# Nanobody mutations against a glycerol dehydratase reactivase subunit

The target is a glycerol dehydratase reactivase beta/small subunit family protein from Oscillospiraceae.

Target sequence: MRPVEQERPTIKVFVASGYGRPATLLMLLHGIEEESIPFQVLEEQKGDAVALAWEASHQSRLEVGLGLDHDKLALHFGKLEADHPLFVISARSPEEQVRAIGANAARLVKKLPFKPLERQEEVNR

Starting nanobody, numbered sequentially: QVQLQESGGGLVQAGGSLRLSCAASGSSISNYYVGWYRQAPGKQREFVAISYRENLEYAGSVKGRFTISRDNAKNTVYLQMNSLEPEDTAVYYCNVLRGSRFYWGQGTQVTVSA

A model of the two together, with the target as the first chain:
Amino acid sequence: MRPVEQERPTIKVFVASGYGRPATLLMLLHGIEEESIPFQVLEEQKGDAVALAWEASHQSRLEVGLGLDHDKLALHFGKLEADHPLFVISARSPEEQVRAIGANAARLVKKLPFKPLERQEEVNR
Amino acid sequence: QVQLQESGGGLVQAGGSLRLSCAASGSSISNYYVGWYRQAPGKQREFVAISYRENLEYAGSVKGRFTISRDNAKNTVYLQMNSLEPEDTAVYYCNVLRGSRFYWGQGTQVTVSA
């Protein structure tokens, strides 16, 4: 019997239906790529960013999920309660923060320190 | 897999124009995310423009001056750069996301003199 190569476990990245920010998605994925952890993108998902990240973390064998909607980007871990994600940032965050939340998904897998993230508000802080 | 080759870079005076080309081989780039990024010395690689299906998106610093396009029949992506400024000086990279993997070109140098 030949050995069967098993597909590598991936971080799951769930993208909401009608998502209109492809540059933001790709910047987040570049953050994951920089940390050398495999990812899989599933588009056209129902739910907000936090719910999507939670569902993604439960479909990921690495227990790490990211969720993107028009308003927010969320990073979740499968052992957390659904309403307590690890990170949430604005979908309009600066590129370095978008890249950082992607990198943090991979760093969670590698058990490395997180890059700092600052919460972004749509109103003046 | 996908191989990408950029061309069209060079030295140009401020206010000038250049058109970059990115020829893809190995696989069709139809229906994939394709885009342009740039990296100036000592800086991180930054987003410039992306095309996905019917959607186009640009970095704020280049909006109105740069236009991404593609010719799927020629398996080629273009970046038309107008009203160039010295701050646009960088190595420009073509990028494709196919499946779960990014493919990058080798880059083409654009230098804008004052």

All structures here, and all gains, losses and ties in binding, are computed rather than measured.

## 1. S100V

The binder's S100, in CDR3, only grazed the target's F39 and Q40. With S100V, predicted association was about on par with the starting design, so the mutation was not kept. Valine did rest against both residues, but extra nonpolar contact with this strand apparently added little.

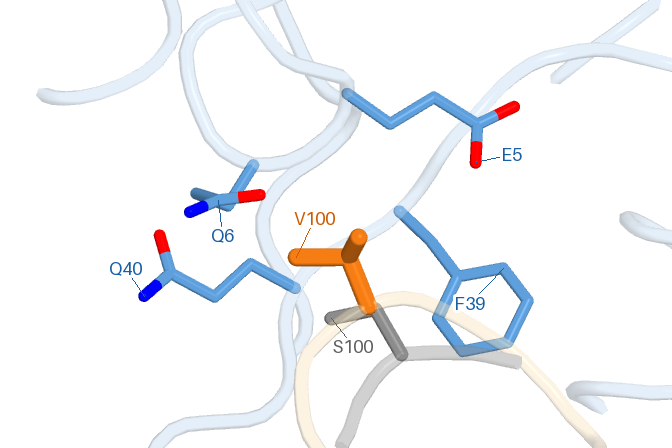
S100V near target F39 and Q40, with the old side chain gray, the new one orange and target residues blue. These views use one predicted model apiece and draw its polar contacts as dashes; the discussion ignores those that don't recur across predictions.

## 2. I50Y

I50, in CDR2, lay against the target's helical residues P22, A23 and L26. Of the starting design and the I50Y variant, the better predicted binder was the starting design, by far. The variant had no dependable docked position. Tyrosine was probably too bulky for a nonpolar patch that isoleucine already covered.

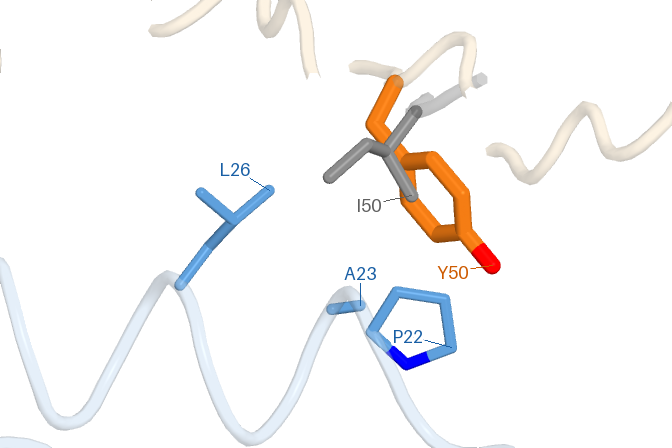
I50Y beside target P22, A23 and L26.

## 3. Y33F, E57Q, F102Y

In CDR1, Y33 touched target P22, L25 and L26 and hydrogen-bonded to E43. In CDR2, E57 met target P22 and A23, bonding to the A23 backbone. In CDR3, F102 covered target L26, L29, H30, E33 and F39.

Judged against the starting design, this variant's predicted hold was much looser, and its placement was uncertain. Losing the Y33 hydroxyl is one plausible cause, but the mutations could not be separated.

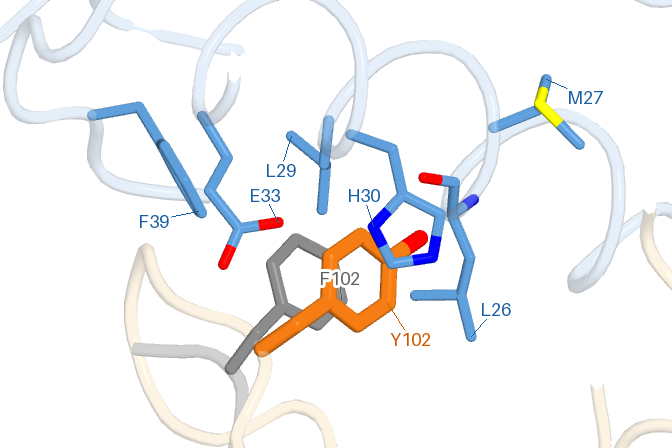
F102Y, overlaid on the earlier pose, with target L26, L29, H30, E33 and F39.

## 4. Y52L

Y52, in CDR2, hydrogen-bonded to the target's E43. With Y52L adopted, the target was predicted to be held far more weakly, and no reliable complex emerged. Leucine cannot donate a side-chain hydrogen bond, which suggests that the tyrosine's link to this carboxylate mattered.

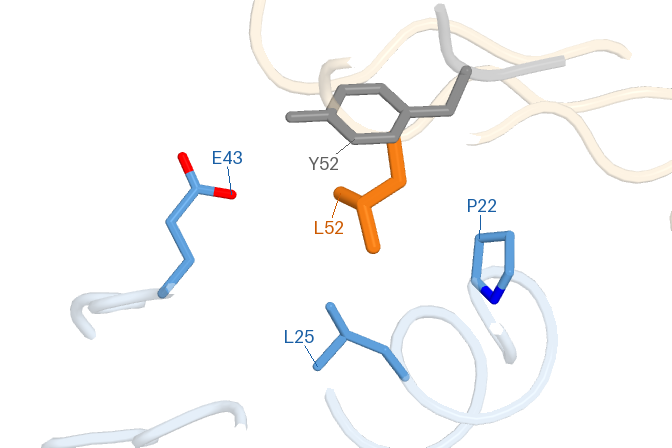
Y52L with target P22, L25 and E43.

## 5. Y33D

Y33 combined ring contacts to target P22, L25 and L26 with a hydrogen bond to E43. For the binder carrying Y33D, predicted association was strongly disfavored relative to the starting design. No trustworthy binding mode remained. Aspartate likely failed twice over, by uncovering the nonpolar patch and by putting negative charge near E43.

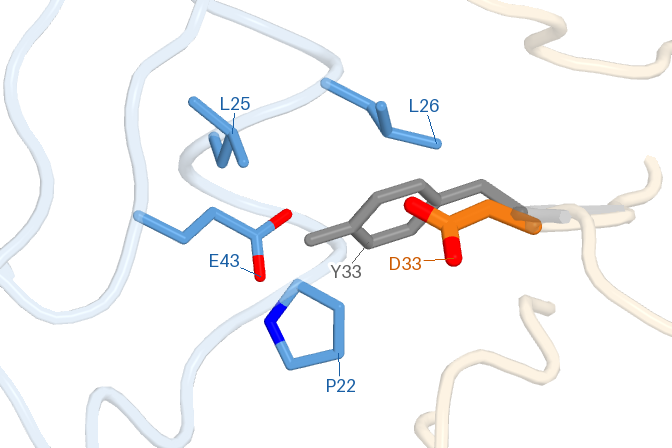
Y33D, overlaid on the earlier pose, with target P22, L25, L26 and E43.

## 6. Y33F, N95L, F102Y

Y33 bridged the target's helix and E43, F102 spanned the helix and F39, and the binder's N95, in CDR3, just brushed target H30. Between this variant and the starting design, the prediction heavily favored the starting design.

The variant could not be docked convincingly. It shared Y33F and F102Y with variant 3, casting suspicion on that pair without singling out either or clearing N95L.

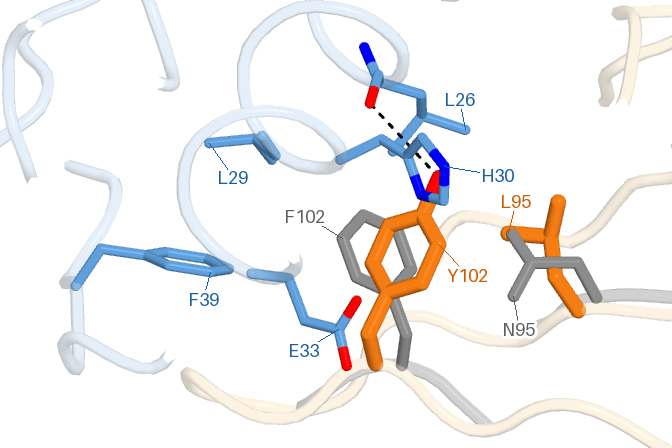
F102Y and N95L with target L26, L29, H30, E33 and F39.

## 7. S100N

S100 made only glancing contact with target F39 and Q40. Against the starting design, the S100N variant's predicted hold was much firmer, and it became the best design so far.

Asparagine leaned on both residues and hydrogen-bonded to the backbone of target V41. Valine had made similar packing contacts without benefit, so the hydrogen bond probably made the difference. An amide suits a strand with an available backbone group, and serine may have been too short to reach it.

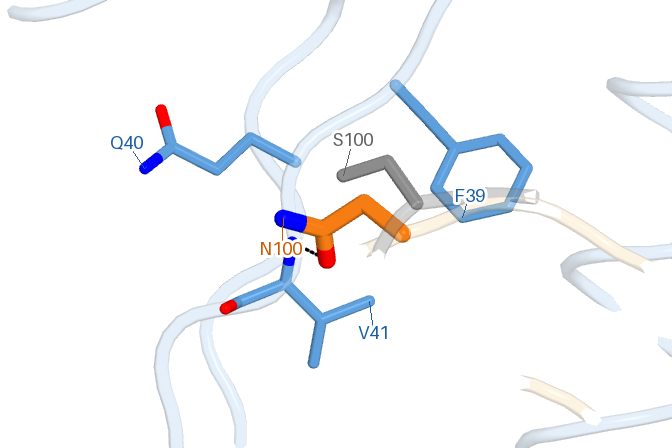
S100N beside target F39, Q40 and V41.

## 8. E57N, L97W, N100K

E57 touched target A23 and bonded to its backbone, L97 in CDR3 sat against target L26 and F39, and N100 held the new bond to V41. With all three mutations, the target was expected to be held far more weakly than by the best design so far.

The modelled complex was unreliable. Both backbone bonds were put at risk while a large ring was added, so no single cause could be assigned.

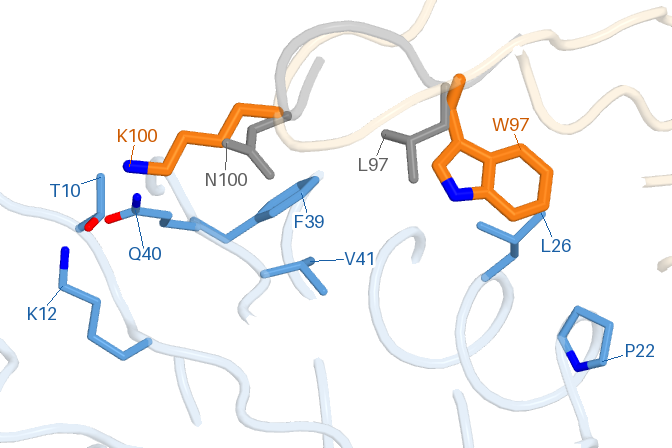
L97W and N100K, overlaid on the earlier pose, with target L26, F39, Q40 and V41.

## 9. L97W

L97 lay between the target's helix at L26 and its strand at F39. With L97W alone, predicted association was strongly disfavored relative to the best design so far, and the binder found no clear position. Tryptophan likely overfilled the space, which could have been enough to sink variant 8 as well.

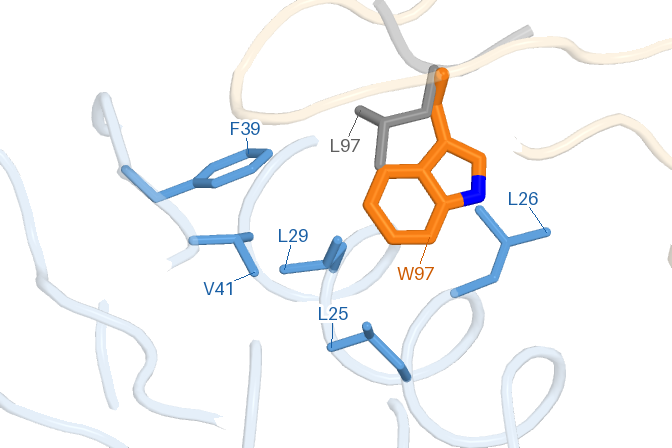
L97W among target L25, L26, L29, F39 and V41.

## 10. F102L

F102 contacted target L26, L29, H30, E33 and F39. Of the F102L variant and the best design so far, the better predicted binder was the variant, by a wide margin. It was carried forward with N100.

Leucine gave up L26 but kept the other contacts, and the binder's L97 now reached target L29. The smaller side chain may have let the two CDR3 leucines settle more snugly against the helix.

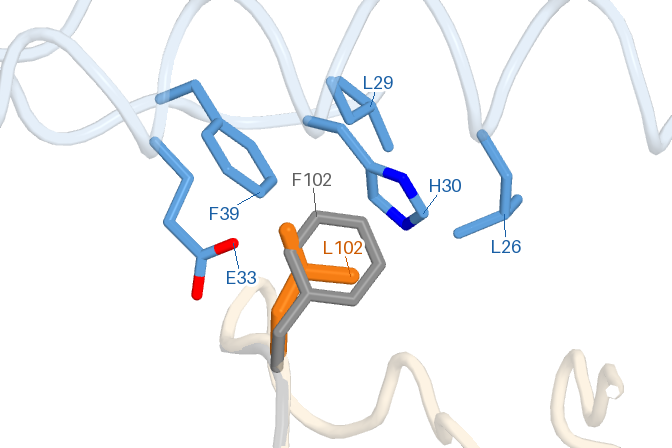
F102L with target L26, L29, H30, E33 and F39.

## 11. N55D, N100S, L102F

N55, in CDR2, touched target P22. N100 met target Q40 and bonded to V41, while L102 lay on target L29, H30, E33 and F39. Judged against the best design so far, this variant's computed hold was much looser.

D55 had no persistent contact, S100 touched F39 without the V41 bond, and F102 regained L26. The binder's Y37 gained a hydrogen bond to target H30, but N95 lost its own. Packing of Y33 on target E43 and of L97 on target L29 also vanished. Undoing both earlier gains was the likeliest explanation.

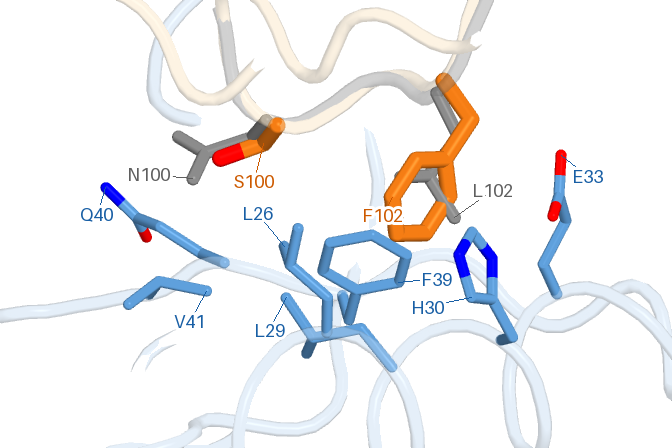
L102F and N100S with target L26, L29, H30, F39, Q40 and V41.

## 12. N55D, E57D, L102F

N55 rested on target P22, and E57 ran along target R21, P22 and A23, bonding to the A23 backbone. L102 covered target L29, H30, E33 and F39. With this set adopted, the target was predicted to be held much more weakly.

D55 kept P22, but the shorter D57 touched only A23 and lost the hydrogen bond. F102 traded H30 for L26, and L97 again lost target L29. The changes at 57 and 102 could both have contributed.

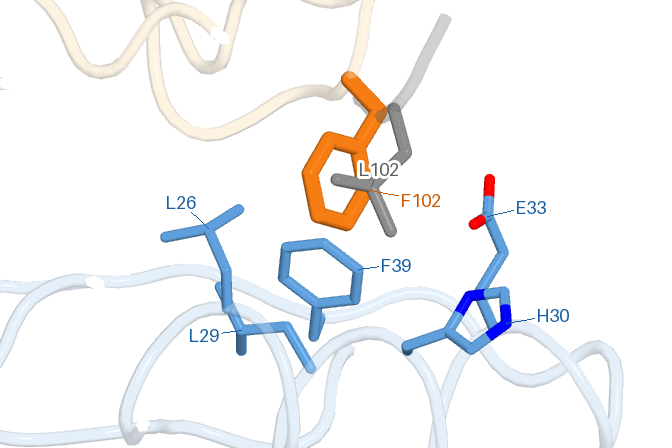
L102F with target L26, L29, H30, E33 and F39.

## 13. Y33F, I50L, L97G

Y33, I50 and L97 all converged on target L26, with Y33 also bonding to E43, I50 meeting P22 and A23, and L97 meeting L29 and F39. For the triple mutant, predicted association was heavily disfavored relative to the best design so far.

No credible arrangement was found. Removing a hydroxyl, shifting a branch point and deleting a side chain probably disrupted this shared patch, though their individual costs were unknown.

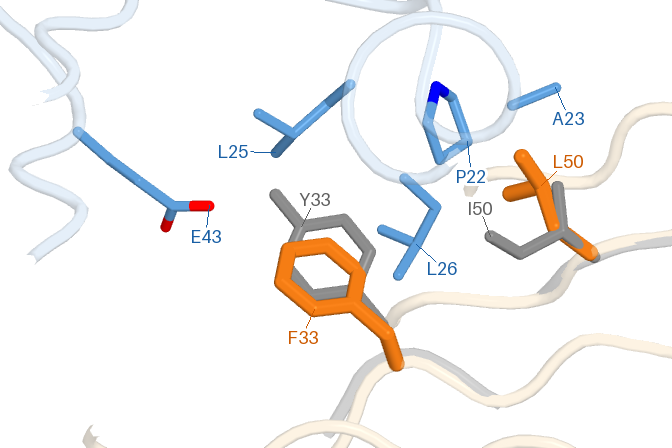
Y33F and I50L, overlaid on the earlier pose, with target P22, A23, L25, L26 and E43.

## 14. Y52N, E57Q, N100D

Y52, E57 and N100 hydrogen-bonded to target E43, the A23 backbone and the V41 backbone, respectively. Of this variant and the best design so far, the latter was by far the better predicted binder.

The variant's docking was uncertain. All the replacements were polar, but each altered reach or the pattern of donors and acceptors, and any of them might have broken a bond.

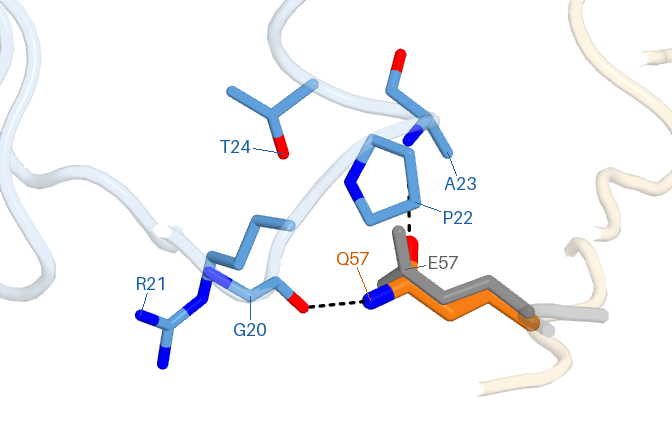
E57Q with target R21, P22, A23 and T24.

## 15. E57N

E57 lay along target R21, P22 and A23 and bonded to the A23 backbone. Against the best design so far, the E57N variant's predicted hold was far looser, with no dependable pose.

A23 sits near the start of a helix, where free backbone NH groups welcome a carboxylate. Asparagine is shorter and uncharged, so it probably could not cap the helix as glutamate did. Every variant with glutamine or aspartate here also fared poorly, though those carried other mutations.

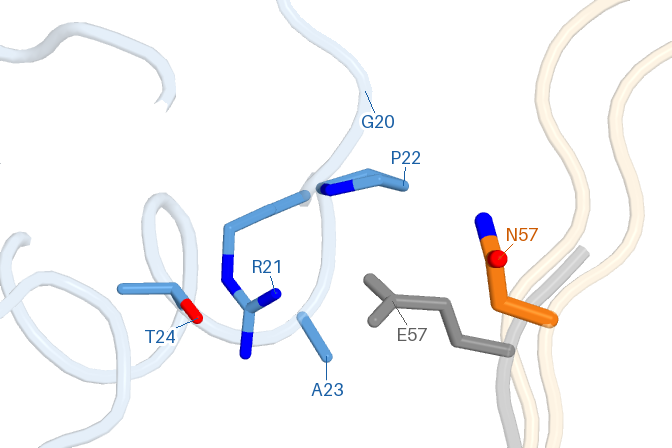
E57N with target R21, P22, A23 and T24.

## 16. N55D

N55 touched only the target's P22. With N55D, the target was expected to be held about equally tightly, and the best design so far stayed unchanged. The similarly sized aspartate kept that contact, suggesting this position tolerated charge and was not the main problem in variants 11 and 12.

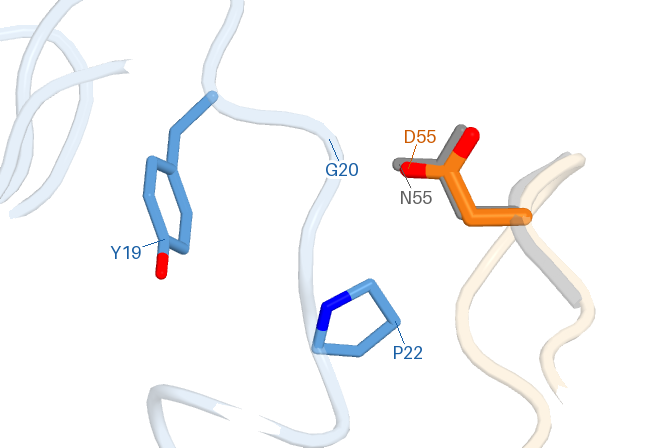
N55D near target Y19, G20 and P22.

## 17. Y33R, I50L, Y52W

Y33 and I50 shared the target's P22 and L26, while Y33 and Y52 both bonded to target E43. For the binder carrying these mutations, predicted association was strongly disfavored relative to the best design so far.

It could not be placed reliably. Arginine can pair with glutamate in principle, but replacing both tyrosines and reshaping residue 50 probably disturbed the fit too much.

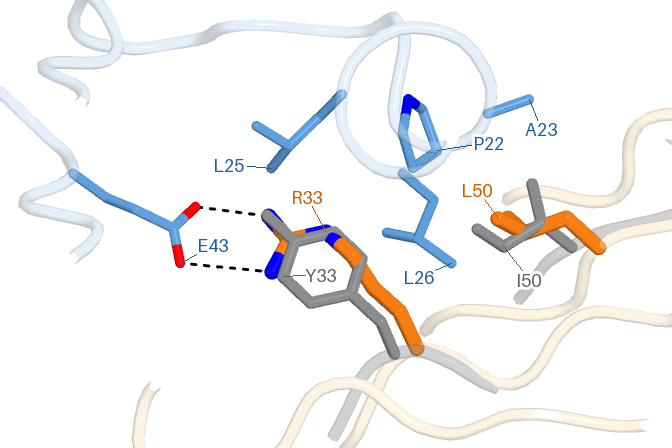
Y33R and I50L with target P22, A23, L25, L26 and E43.

## 18. Y52E, R53T, L102N

Y52 bonded to target E43, its CDR2 neighbor R53 skimmed target E43 and E44, and L102 lay against target L29, H30, E33 and F39. Between this variant and the best design so far, the prediction favored the latter by a large margin.

No convincing complex formed in the model. Glutamate facing E43, the loss of a nearby positive charge and a polar amide against L29 and F39 were all plausible liabilities.

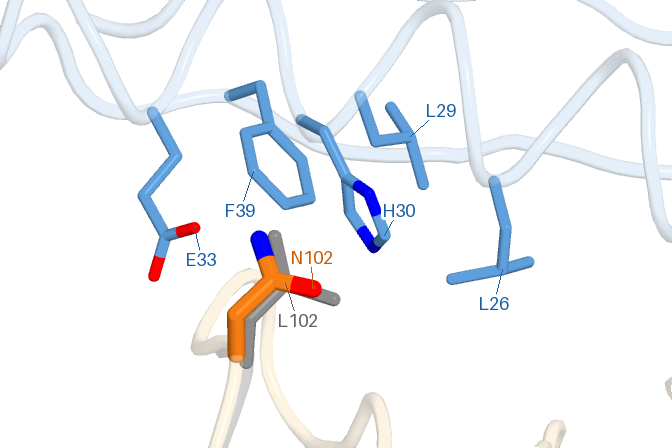
L102N, overlaid on the earlier pose, with target L29, H30, E33 and F39.

## 19. S28D, N55D, R98H

Neither S28 in CDR1 nor R98 in CDR3 had lasting contact with the target, while N55 touched target P22. Judged against the best design so far, this variant's predicted hold was firmer, and all three mutations were kept.

D28 and H98 still made no steady contact, and D55 stayed on P22. Elsewhere, the binder's framework residue F47 gained a backbone hydrogen bond to target E95. N55D alone had been neutral, and the contacts at the mutated positions did not explain the gain.

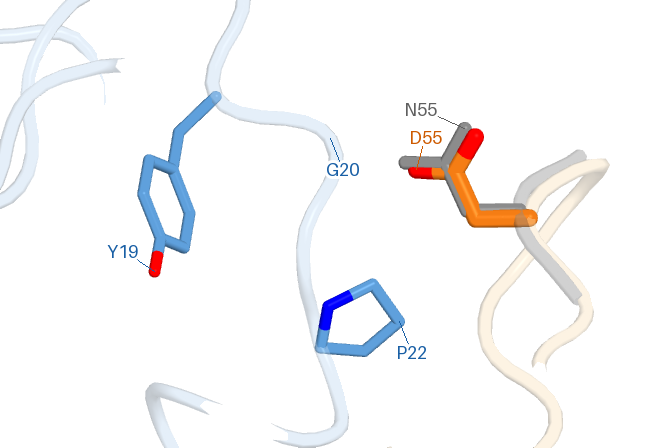
N55D near target Y19, G20 and P22.

## What the predictions favor against this target

The best design overall was variant 19, carrying S28D, N55D, R98H, S100N and F102L. It had a confidently modelled interface and was predicted to bind far better than the starting nanobody.

Final sequence: QVQLQESGGGLVQAGGSLRLSCAASGSDISNYYVGWYRQAPGKQREFVAISYREDLEYAGSVKGRFTISRDNAKNTVYLQMNSLEPEDTAVYYCNVLHGNRLYWGQGTQVTVSA

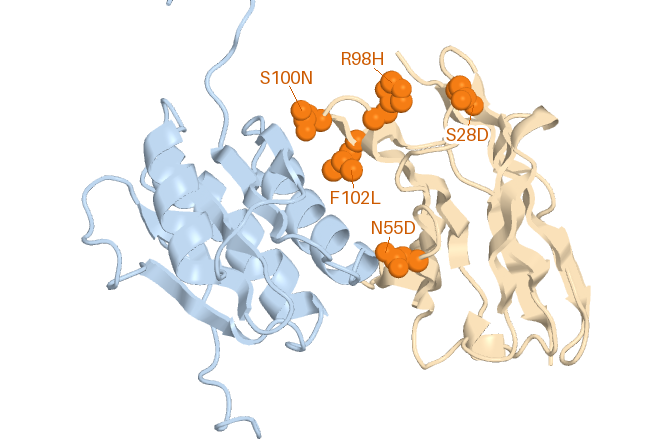
The final complex, with the target pale blue, the binder pale orange and side chains that differ from the start as orange spheres.

The predictions favor medium-sized aliphatic side chains against the target's P22, A23, L26, L29 and F39, supplied by the binder's I50, L97 and L102. Larger rings fared badly at 50 and 97, and leucine beat phenylalanine at 102.

Around that nonpolar core, they favor precisely placed hydrogen bonds. The binder's Y33 and Y52 both serve target E43, with Y33 also covering the helix. E57 meets the target backbone at A23, and N100 meets it at V41. Position 55 accepts asparagine or aspartate.

Further support in the model comes from the binder's Y37, N95 and W104 around target H30 and E33, Q44 and R45 at target R99, and F47 at target A23 and E95. None of these was mutated alone, so their individual importance is uncertain.

The predictions argue against crowding the core, placing an acid at binder position 33 near target E43, or replacing the hydrogen-bonding side chains with ones that lack the same reach and chemistry.